Q: The target is the DNA translocase FtsK from Sphingobium, possibly just one domain of it, and the binder is a nanobody. Structures and outcomes alike are computed by a prediction model, not measured in a lab. Numbering runs sequentially along each chain.
Target sequence: MYEGHDGRPEPSRPAPAPTADDAERFTAALSLVVDHQNASTSWLQRQMRIGYNSAQRLIEELERKGVVGPPNHIGKRDVLISAGGQPAIAIATA
Starting nanobody: QVQLVETGGGLVQAGGSLRLSCAASGNIFDILIMGWFRQAPGKQRELVAAILVNGRTYYADSVKGRFTISRDNTKGSVYLQMNSLKPEDTAVYYCAASENFNIEDGRYYWGRGTQVTVSS

Predicted structure:
């Protein structure tokens, strides 16, 4: 389900750009995952009171953006940004 | 794509203050990090301050307690309040934005920079 996207296709249109509501939802997910150091989809689903598929899409976007790692052999993901850490910002100075 | 425009630079006496502003335009809702870098003559560009989309901030040690970064996600703007300026703060200040924490996949957008000169 495309929450925050125009659900009506049109000929030859590109994928819809994220909206402000999509950004707010992503920001909430980012804060929850980083502050609690927990990348579990089902945990995030419960914290945000959203559907499982919505929580999974948020976790996948967090992975794409470098906040969480890929799932390991048991499906667990590392949180790559510490609650007080600076890895991406330190890299930006290079 | 995103474009960044800095304003607020200038000449100021030591001990004075300046406020830098940076306006982002374009696809701003993908931006996760905004920040300020500076480059003094003969030196490498260095991070001054950064702010994540959730408001978390990071500062270089040399500016902690003197500089404050803030962000308006709805406008796509970032600000740097610079207090207690010293001659060693003299540099070109660049606004920067990134969509990604990964260095290998990160796209960084840079402004053209604004000169800050702090005189004795």
């Amino acid at each position: 389900m495309y929450e925050g996207h125009d659900g009506r296709p049109e000929p030859s249109r590109p994928a819809p750009a994220p909206t402000a509501d999509d950004a707010e939802r992503f920001t909430a997910a980012l804060s929850l995952v980083v502050d609690h150091q927990n990348a579990s989809t089902s945990w995030l689903q419960r914290q945000m009171r959203i559907g499982y598929n919505s929580a999974q899409r948020l976790i996948e976007e967090l992975e794409r953006k470098g906040v969480v790692g890929p799932p390991n052999h048991i499906g667990k993901r590392d949180v790559l940004i510490s609650a007080g850490g600076q890895p991406a910002i330190a890299i930006a100075t290079a | 794509q995103v474009q960044l425009v800095e304003t607020g630079g200038g000449l100021v006496q030591a001990g004075g203050s300046l406020r830098l502003s940076c306006a982002a335009s374009g696809n701003i809702f993908d931006i996760l990090i905004m920040g300020w870098f500076r480059q003094a003559p003969g030196k490498q560009r260095e991070l001054v301050a950064a702010i994540l989309v959730n408001g978390r901030t990071y500062y270089a040690d040399s500016v902690k307690g003197r500089f404050t970064i803030s962000r308006d996600n709805t406008k796509g703007s970032v600000y740097l309040q610079m207090n207690s300026l010293k001659p060693e703060d003299t540099a070109v200040y660049y606004c920067a934005a990134s969509e990604n924490f990964n260095i290998e996949d990160g796209r960084y957008y840079w402004g053209r920079g604004t000169q800050v000169t702090v005189s004795s």
Round one puts phenylalanine in place of Ile103, in CDR3. What happens?

A: It scores level with the start, so Ile103 stays. Ile103 packs on the target's Ile91, and Phe103 does the same. Elsewhere, binder Phe37 loses Thr93 and the Asn100 side chain loses its hydrogen bond to the backbone of Arg64. Swapping one greasy side chain for another probably changes little here.

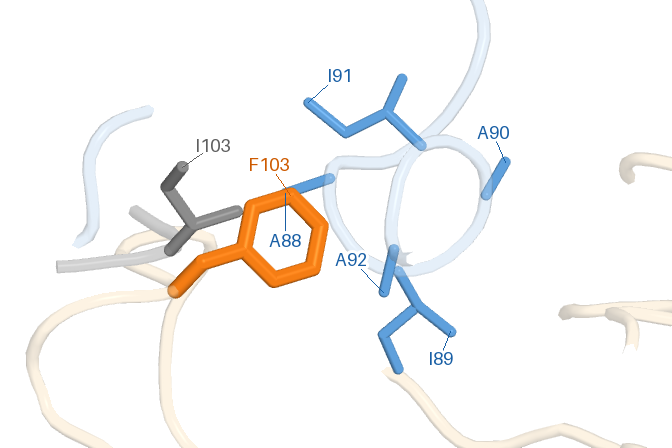
Phenylalanine in place of Ile103, new side chain orange, old one gray, with target residues Ala88 to Ala92 in blue. Dashes in these pictures mark polar contacts in a single prediction; some don't hold up in repeat predictions, and the text doesn't count them.

Q: Round two: glutamine in place of Phe101, also in CDR3?

A: This mutation ranks worse, and Phe101 stays. Phe101 packs on the target's Gly66, Val67, Ile81 and Ala88, while its backbone pairs with that of Lys65. Gln101 has no reliably predicted position, so its contacts can't be read. A polar side chain is likely a poor match for this largely greasy patch.

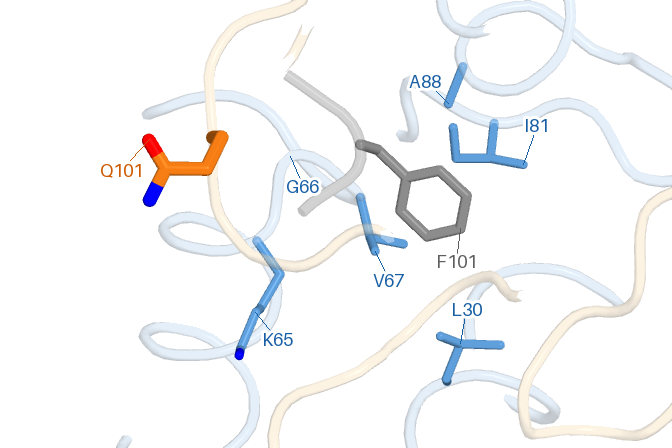
Glutamine in place of Phe101, laid onto the earlier design's pose, near target Leu30, Lys65, Gly66, Val67, Ile81 and Ala88.

Q: Round three: tyrosine in place of Phe29, in CDR1?

A: It is computed to be favorable and is carried forward. Phe29 packs on the target's Thr19, Ala20 and Ala23; Tyr29 keeps all three and adds Pro18. Phe101 gives up Val67 in exchange. The added hydroxyl may suit this edge of the target, where the ring still has its packing.

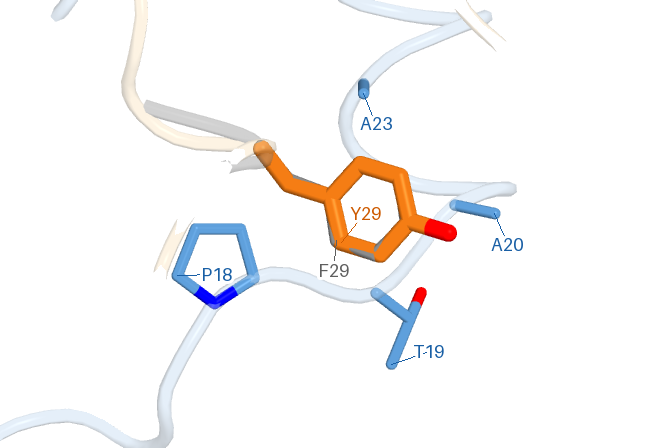
Tyrosine in place of Phe29, beside target Pro18, Thr19, Ala20 and Ala23.

Q: Round four: glutamine in place of Leu32, in CDR1?

A: The variant scores far below the working design, which keeps Leu32. That leucine packs on the target's Phe26 and Lys65. Gln32 can't be placed with confidence. The likely problem is a polar group where a greasy one was packed.

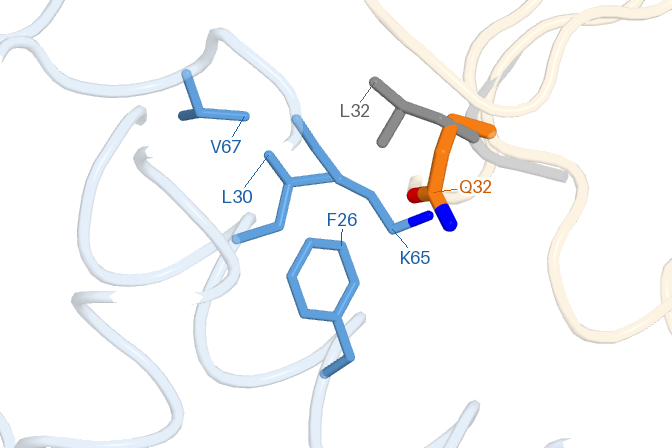
Glutamine in place of Leu32, near target Phe26, Leu30, Lys65 and Val67.

Q: Round five combines three: phenylalanine in place of Tyr29, glycine in place of Ile33, and leucine in place of Asn54.

A: Together they rank far worse and are dropped. Tyr29 covers Pro18, Thr19, Ala20 and Ala23 of the target; Ile33, in CDR1, packs on Pro87 and Ile89; Asn54, in CDR2, packs on Leu30 and hydrogen-bonds to Ser31. None of the replacements has a trustworthy position. Glycine's missing side chain and leucine's inability to hydrogen-bond could both hurt, but the trio can't be separated.

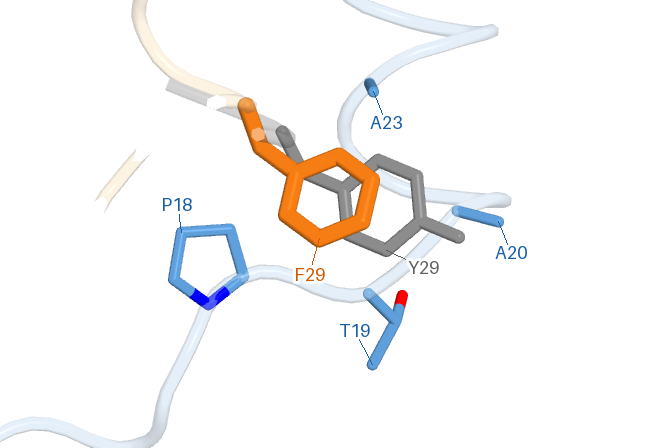
Phenylalanine in place of Tyr29, beside target Pro18, Thr19, Ala20 and Ala23.

Q: Round six returns to CDR3, with serine in place of Ile103.

A: By the score it is neither superior nor inferior, and it is not kept. In the working design Ile103 only grazes the target's Ala88, and Ser103 makes no steady contact. With so little contact to lose, a neutral result is plausible.

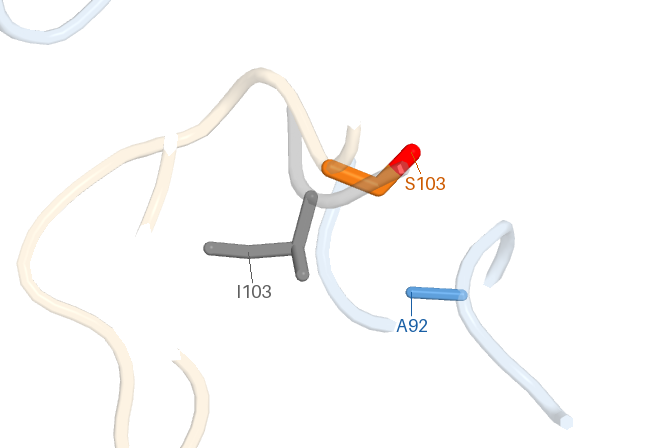
Serine in place of Ile103, with target Ala92 drawn.

Q: Round seven: glycine in place of Tyr29, asparagine in place of Asp30, and phenylalanine in place of Tyr59?

A: The set comes out even with the working design, which stays unchanged. Gly29 loses all of Tyr29's packing. Asn30, in CDR1, keeps its backbone hydrogen bond to the target's Lys65 but leaves Pro18, as well as the like charge of Glu61. In CDR2, Phe59 gains a backbone hydrogen bond to Gln86, while Glu99 loses its own to Lys65. Losses and gains may offset, though the set can't show which matter.

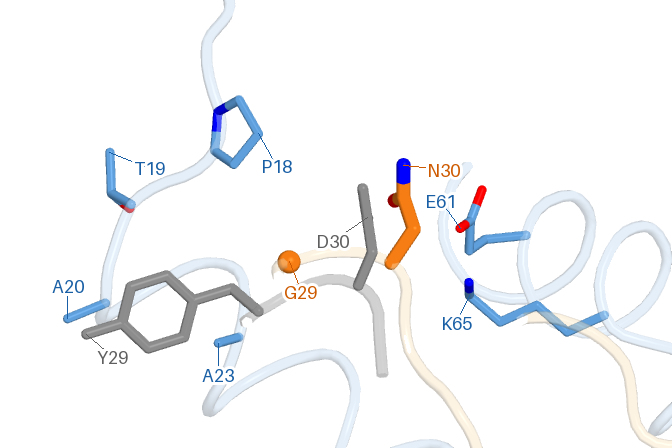
Glycine in place of Tyr29 and asparagine in place of Asp30, near target Pro18, Thr19, Ala20, Ala23, Glu61 and Lys65.

Q: Round eight: arginine in place of Asp30, lysine in place of Glu99, and serine in place of Asn102?

A: This trio is computed to be strongly unfavorable and is rejected. Asp30 and Glu99 each make a backbone hydrogen bond to the target's Lys65, and Asn102, in CDR3, lightly touches Gly66 and Ala88. No replacement is confidently placed. Two new positive charges near Lys65 would be expected to repel it, but the share of each mutation is unknown.

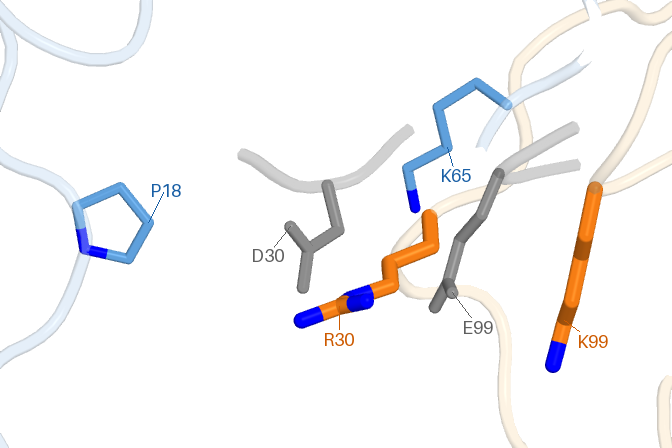
Arginine in place of Asp30 and lysine in place of Glu99, near target Pro18 and Lys65.

Q: Round nine: asparagine in place of Tyr29, tryptophan in place of Ile33, and lysine in place of Tyr59?

A: The combination ranks worse, so the working design stands. Asn29 has no steady contact, Trp33 keeps the target's Ile89 but not Pro87, and position 59 touches nothing before or after. The predicted pose also shifts: Asp30 loses Pro18, Glu61 and Lys65, while Phe101 regains Val67. Tryptophan's bulk may contribute to the shift, but this is a joint result.

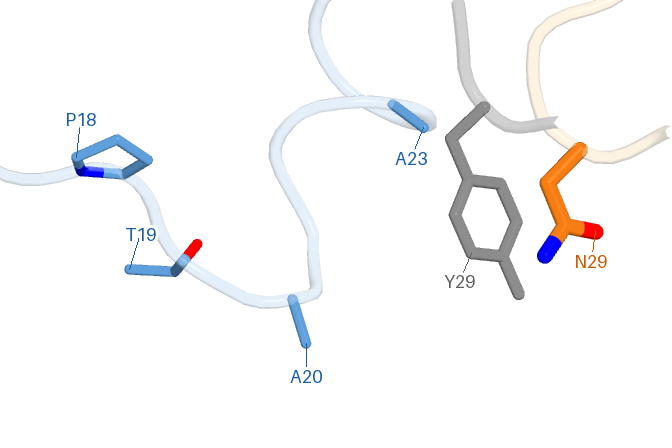
Asparagine in place of Tyr29, beside target Pro18, Thr19, Ala20 and Ala23.

Q: Round ten tests position 29 alone, with isoleucine in place of Tyr29.

A: Isoleucine is inferior by the score, and Tyr29 remains. Ile29 holds the target's Ala23 but loses Pro18, Thr19 and Ala20. Asp30 also leaves Pro18, and Phe101 gains Val67. A side chain without an aromatic ring probably covers less of this surface.

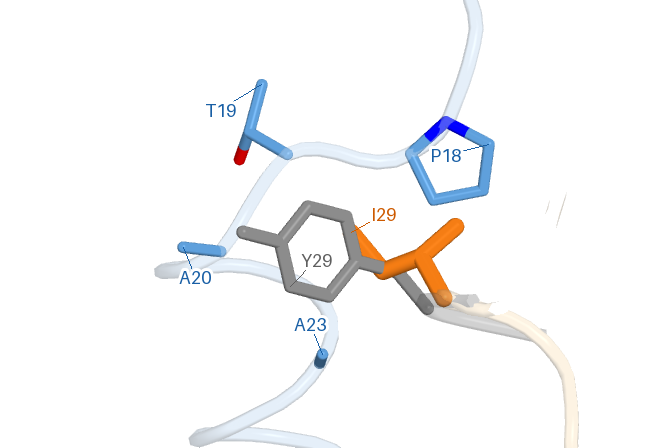
Isoleucine in place of Tyr29, beside target Pro18, Thr19, Ala20 and Ala23.

Q: Round eleven: lysine in place of Asp30, asparagine in place of Ile33, and serine in place of Arg56?

A: These score far below the working design and are not adopted. Arg56, in CDR2, forms a salt bridge with the target's Asp35, and its side chain hydrogen-bonds to the backbone of Ala83. Asp30 and Ile33 have the contacts already described. All three new residues lack a dependable position. Serine can't replace arginine's charge, which may be part of the loss.

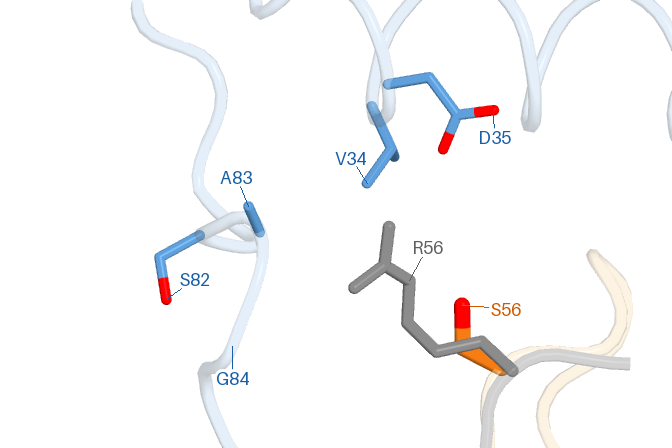
Serine in place of Arg56, laid onto the earlier design's pose, near target Val34, Asp35, Ser82, Ala83 and Gly84.

Q: Round twelve: lysine in place of Tyr58, in CDR2?

A: No real change is computed, and Tyr58 stays. Lys58 still packs on the target's Gln86 and Pro87 but loses the side-chain hydrogen bond to the backbone of Gly85. Nearby, Ala50 gains Ile89, Leu52 gains Pro87, and Arg56 picks up a hydrogen bond to the Gly85 backbone. Those gains may balance the loss.

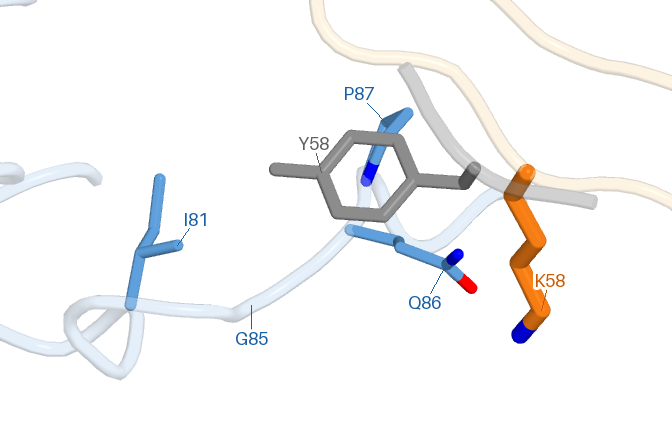
Lysine in place of Tyr58, near target Ile81, Gly85, Gln86 and Pro87.

Q: Round thirteen: valine in place of Tyr108, near the end of CDR3?

A: It ranks better and joins the working design. Tyr108 packs on the target's Ile89, whereas Val108 makes no steady contact. The contacts therefore don't explain the gain.

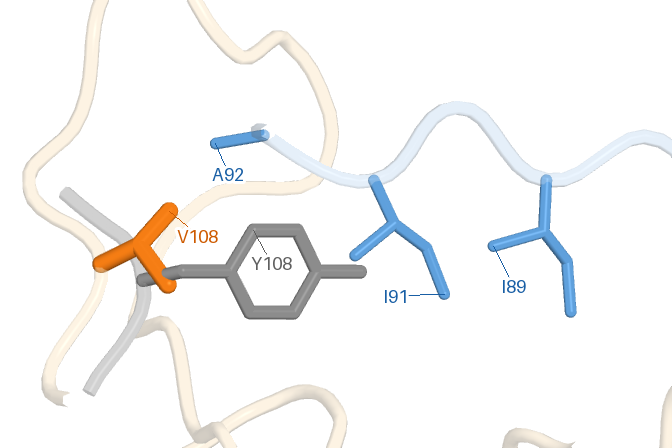
Valine in place of Tyr108, near target Ile89, Ile91 and Ala92.

Q: Round fourteen: serine in place of Asp30, alanine in place of Ile33, and valine in place of Phe101?

A: Jointly they are far inferior by the score, and none is kept. Ser30 still touches the target's Pro18 but loses the backbone hydrogen bond to Lys65. Ala33 loses a faint contact with Ile89. Val101 keeps its backbone pairing with Lys65 and its packing on Ile81, and adds Gly66 and Val67. The pose shifts, and Asn54 loses its hydrogen bond to Ser31. Alanine's smaller size may weaken the center, but no single cause is isolated.

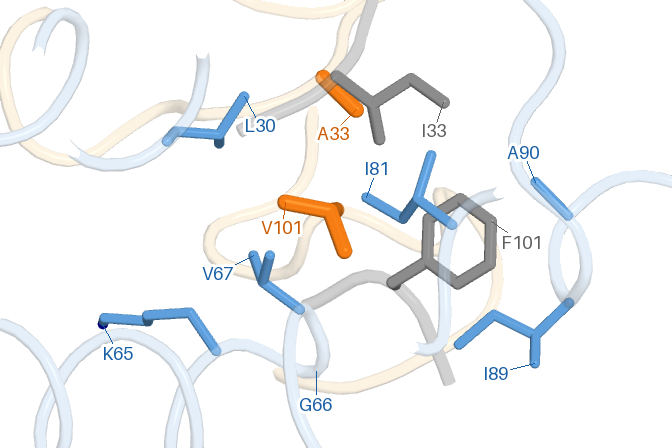
Alanine in place of Ile33 and valine in place of Phe101, near target Leu30, Lys65, Gly66, Val67, Ile81, Ile89 and Ala90.

Q: Round fifteen: isoleucine in place of Asn102, in CDR3?

A: The mutation is computed to be highly unfavorable, so Asn102 remains. Asn102 has no steady contact, while Ile102 packs on the target's Lys65 and Gly66. Yet Leu32 loses Phe26, Lys65 and Val67. The bulkier greasy side chain perhaps gains its contacts at Leu32's expense.

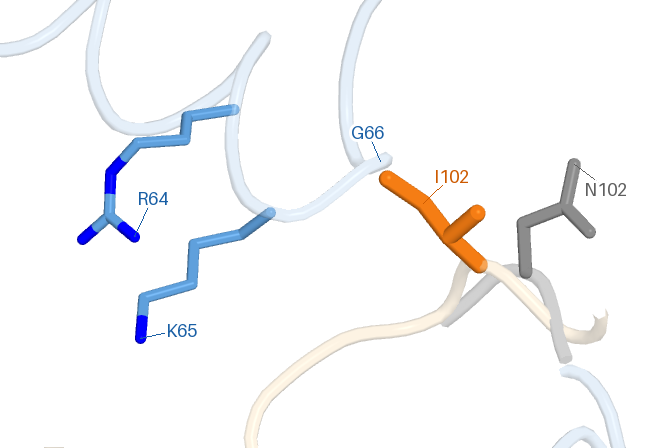
Isoleucine in place of Asn102, near target Arg64, Lys65 and Gly66.

Q: Round sixteen: aspartate in place of Asn54, asparagine in place of Tyr58, and valine in place of Phe101?

A: The trio scores above the working design and is carried forward whole. Asp54 keeps the target's Leu30 and the hydrogen bond to Ser31. Asn58 packs on Gln86 and Pro87, and its side chain hydrogen-bonds to the Pro87 backbone. Val101 keeps its backbone pairing with Lys65 but trades Ile81 for Gly66. Arg56 also gains Val34. The new bond at 58 may help, though credit can't yet be divided.

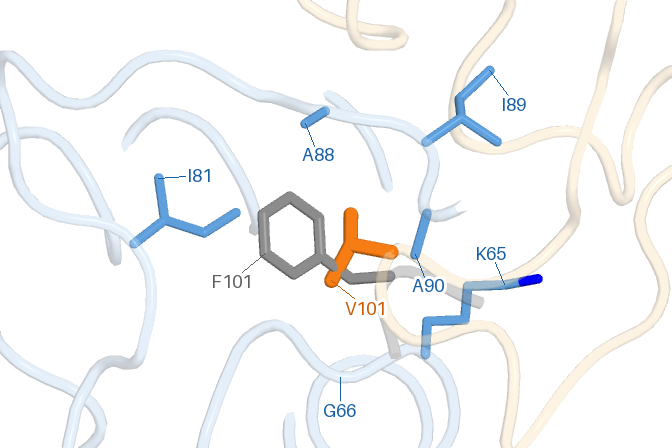
Valine in place of Phe101, near target Lys65, Gly66, Ile81, Ala88, Ile89 and Ala90.

Q: Round seventeen isolates one of those, with asparagine in place of Asp54.

A: It ranks far worse, and Asp54 stays. Asn54 makes the same contacts with the target's Leu30 and Ser31, so they don't explain the drop. Elsewhere Leu32 loses Phe26, Ile33 loses Pro87 and Arg56 loses Val34. The plain difference is aspartate's negative charge, which may matter here even though no listed contact shows how.

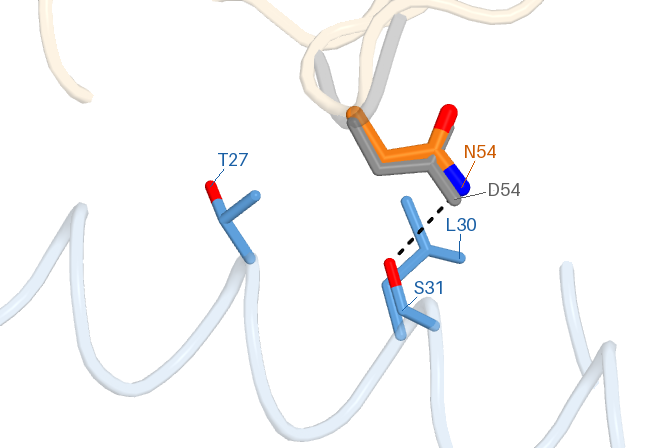
Asparagine in place of Asp54, near target Thr27, Leu30 and Ser31.

Q: Round eighteen: valine in place of Arg56?

A: Valine scores far below the working design, and Arg56 is retained. Gone are the salt bridge with the target's Asp35, the hydrogen bond to the Ala83 backbone and the packing on Val34. Val56 just brushes Gly84, Gly85 and Pro87. Losing the positive charge opposite Asp35 is the likeliest reason.

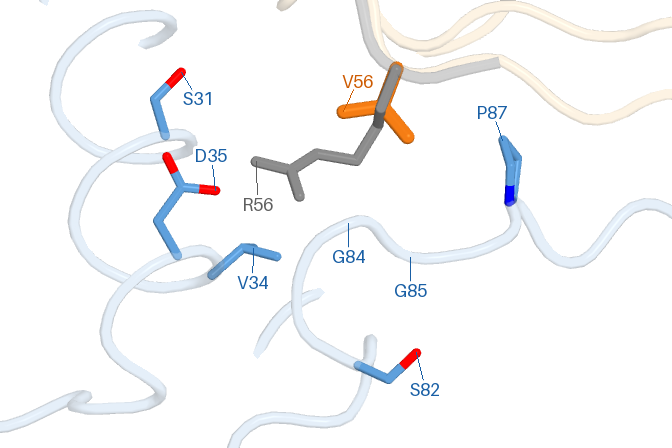
Valine in place of Arg56, near target Ser31, Val34, Asp35, Ser82, Gly84, Gly85 and Pro87.

Q: Round nineteen: arginine in place of Asn100, tyrosine in place of Val101, and aspartate in place of Glu104, all in CDR3?

A: The set is superior by the score and is carried forward. Arg100 still packs on the target's Lys65 but loses the side-chain hydrogen bond to the Arg64 backbone. Tyr101 keeps the backbone pairing with Lys65 and exchanges Gly66 for Ile81 and Pro87. Position 104 has no steady contact either way, and Leu32 regains Val67. Tyrosine's larger ring may help, but the three arrive together.

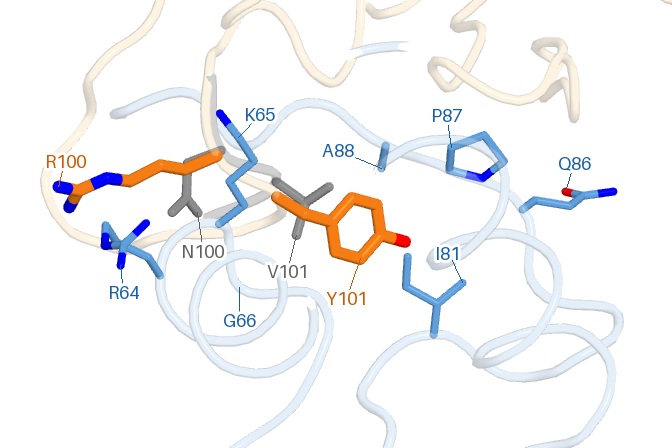
Arginine in place of Asn100 and tyrosine in place of Val101, near target Arg64, Lys65, Gly66, Ile81, Gln86, Pro87 and Ala88.

Q: Which design is best overall?

A: The one from round nineteen, which ranks far better than the start and has a confidently predicted interface.
Final nanobody: QVQLVETGGGLVQAGGSLRLSCAASGNIYDILIMGWFRQAPGKQRELVAAILVDGRTNYADSVKGRFTISRDNTKGSVYLQMNSLKPEDTAVYYCAASERYNIDDGRVYWGRGTQVTVSS

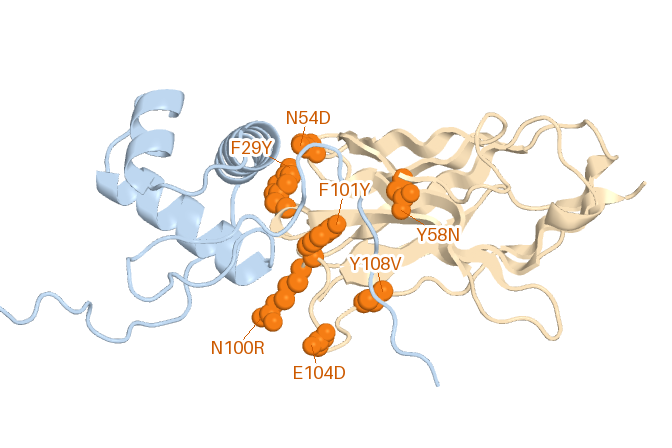
The whole final complex, target pale blue and binder pale orange, with side chains that differ from the start as orange spheres.

Q: So what does this target want from a binder?

A: The predictions favor a greasy center flanked by a few well-placed polar groups. Leu32 sits against the target's Phe26, Lys65 and Val67, and glutamine there fares badly. Ile33 covers Pro87, Ala88 and Ile89; every replacement ranks lower, but always alongside other mutations. At 29, tyrosine outranks phenylalanine and isoleucine in single swaps, though a trio containing glycine breaks even.

In CDR2, Arg56 answers Asp35, and valine alone in its place is costly. Asp54 is strongly preferred to asparagine in the later design, for reasons the contacts leave open. Position 58 is more forgiving: lysine is neutral, and asparagine arrives in a favorable trio.

In CDR3, position 101 pairs with Lys65 through its backbone and favors a greasy or aromatic side chain over glutamine; tyrosine is in the best design, but its own share is unproven. Position 103 tolerates change, and valine suits 108 without a visible reason.

What to avoid: polar replacements at 32 or 101, loss of the positive charge at 56, and isoleucine at 102. Adding positive charge at 30 or 99, near Lys65, also looks risky, though it was tried only in combinations.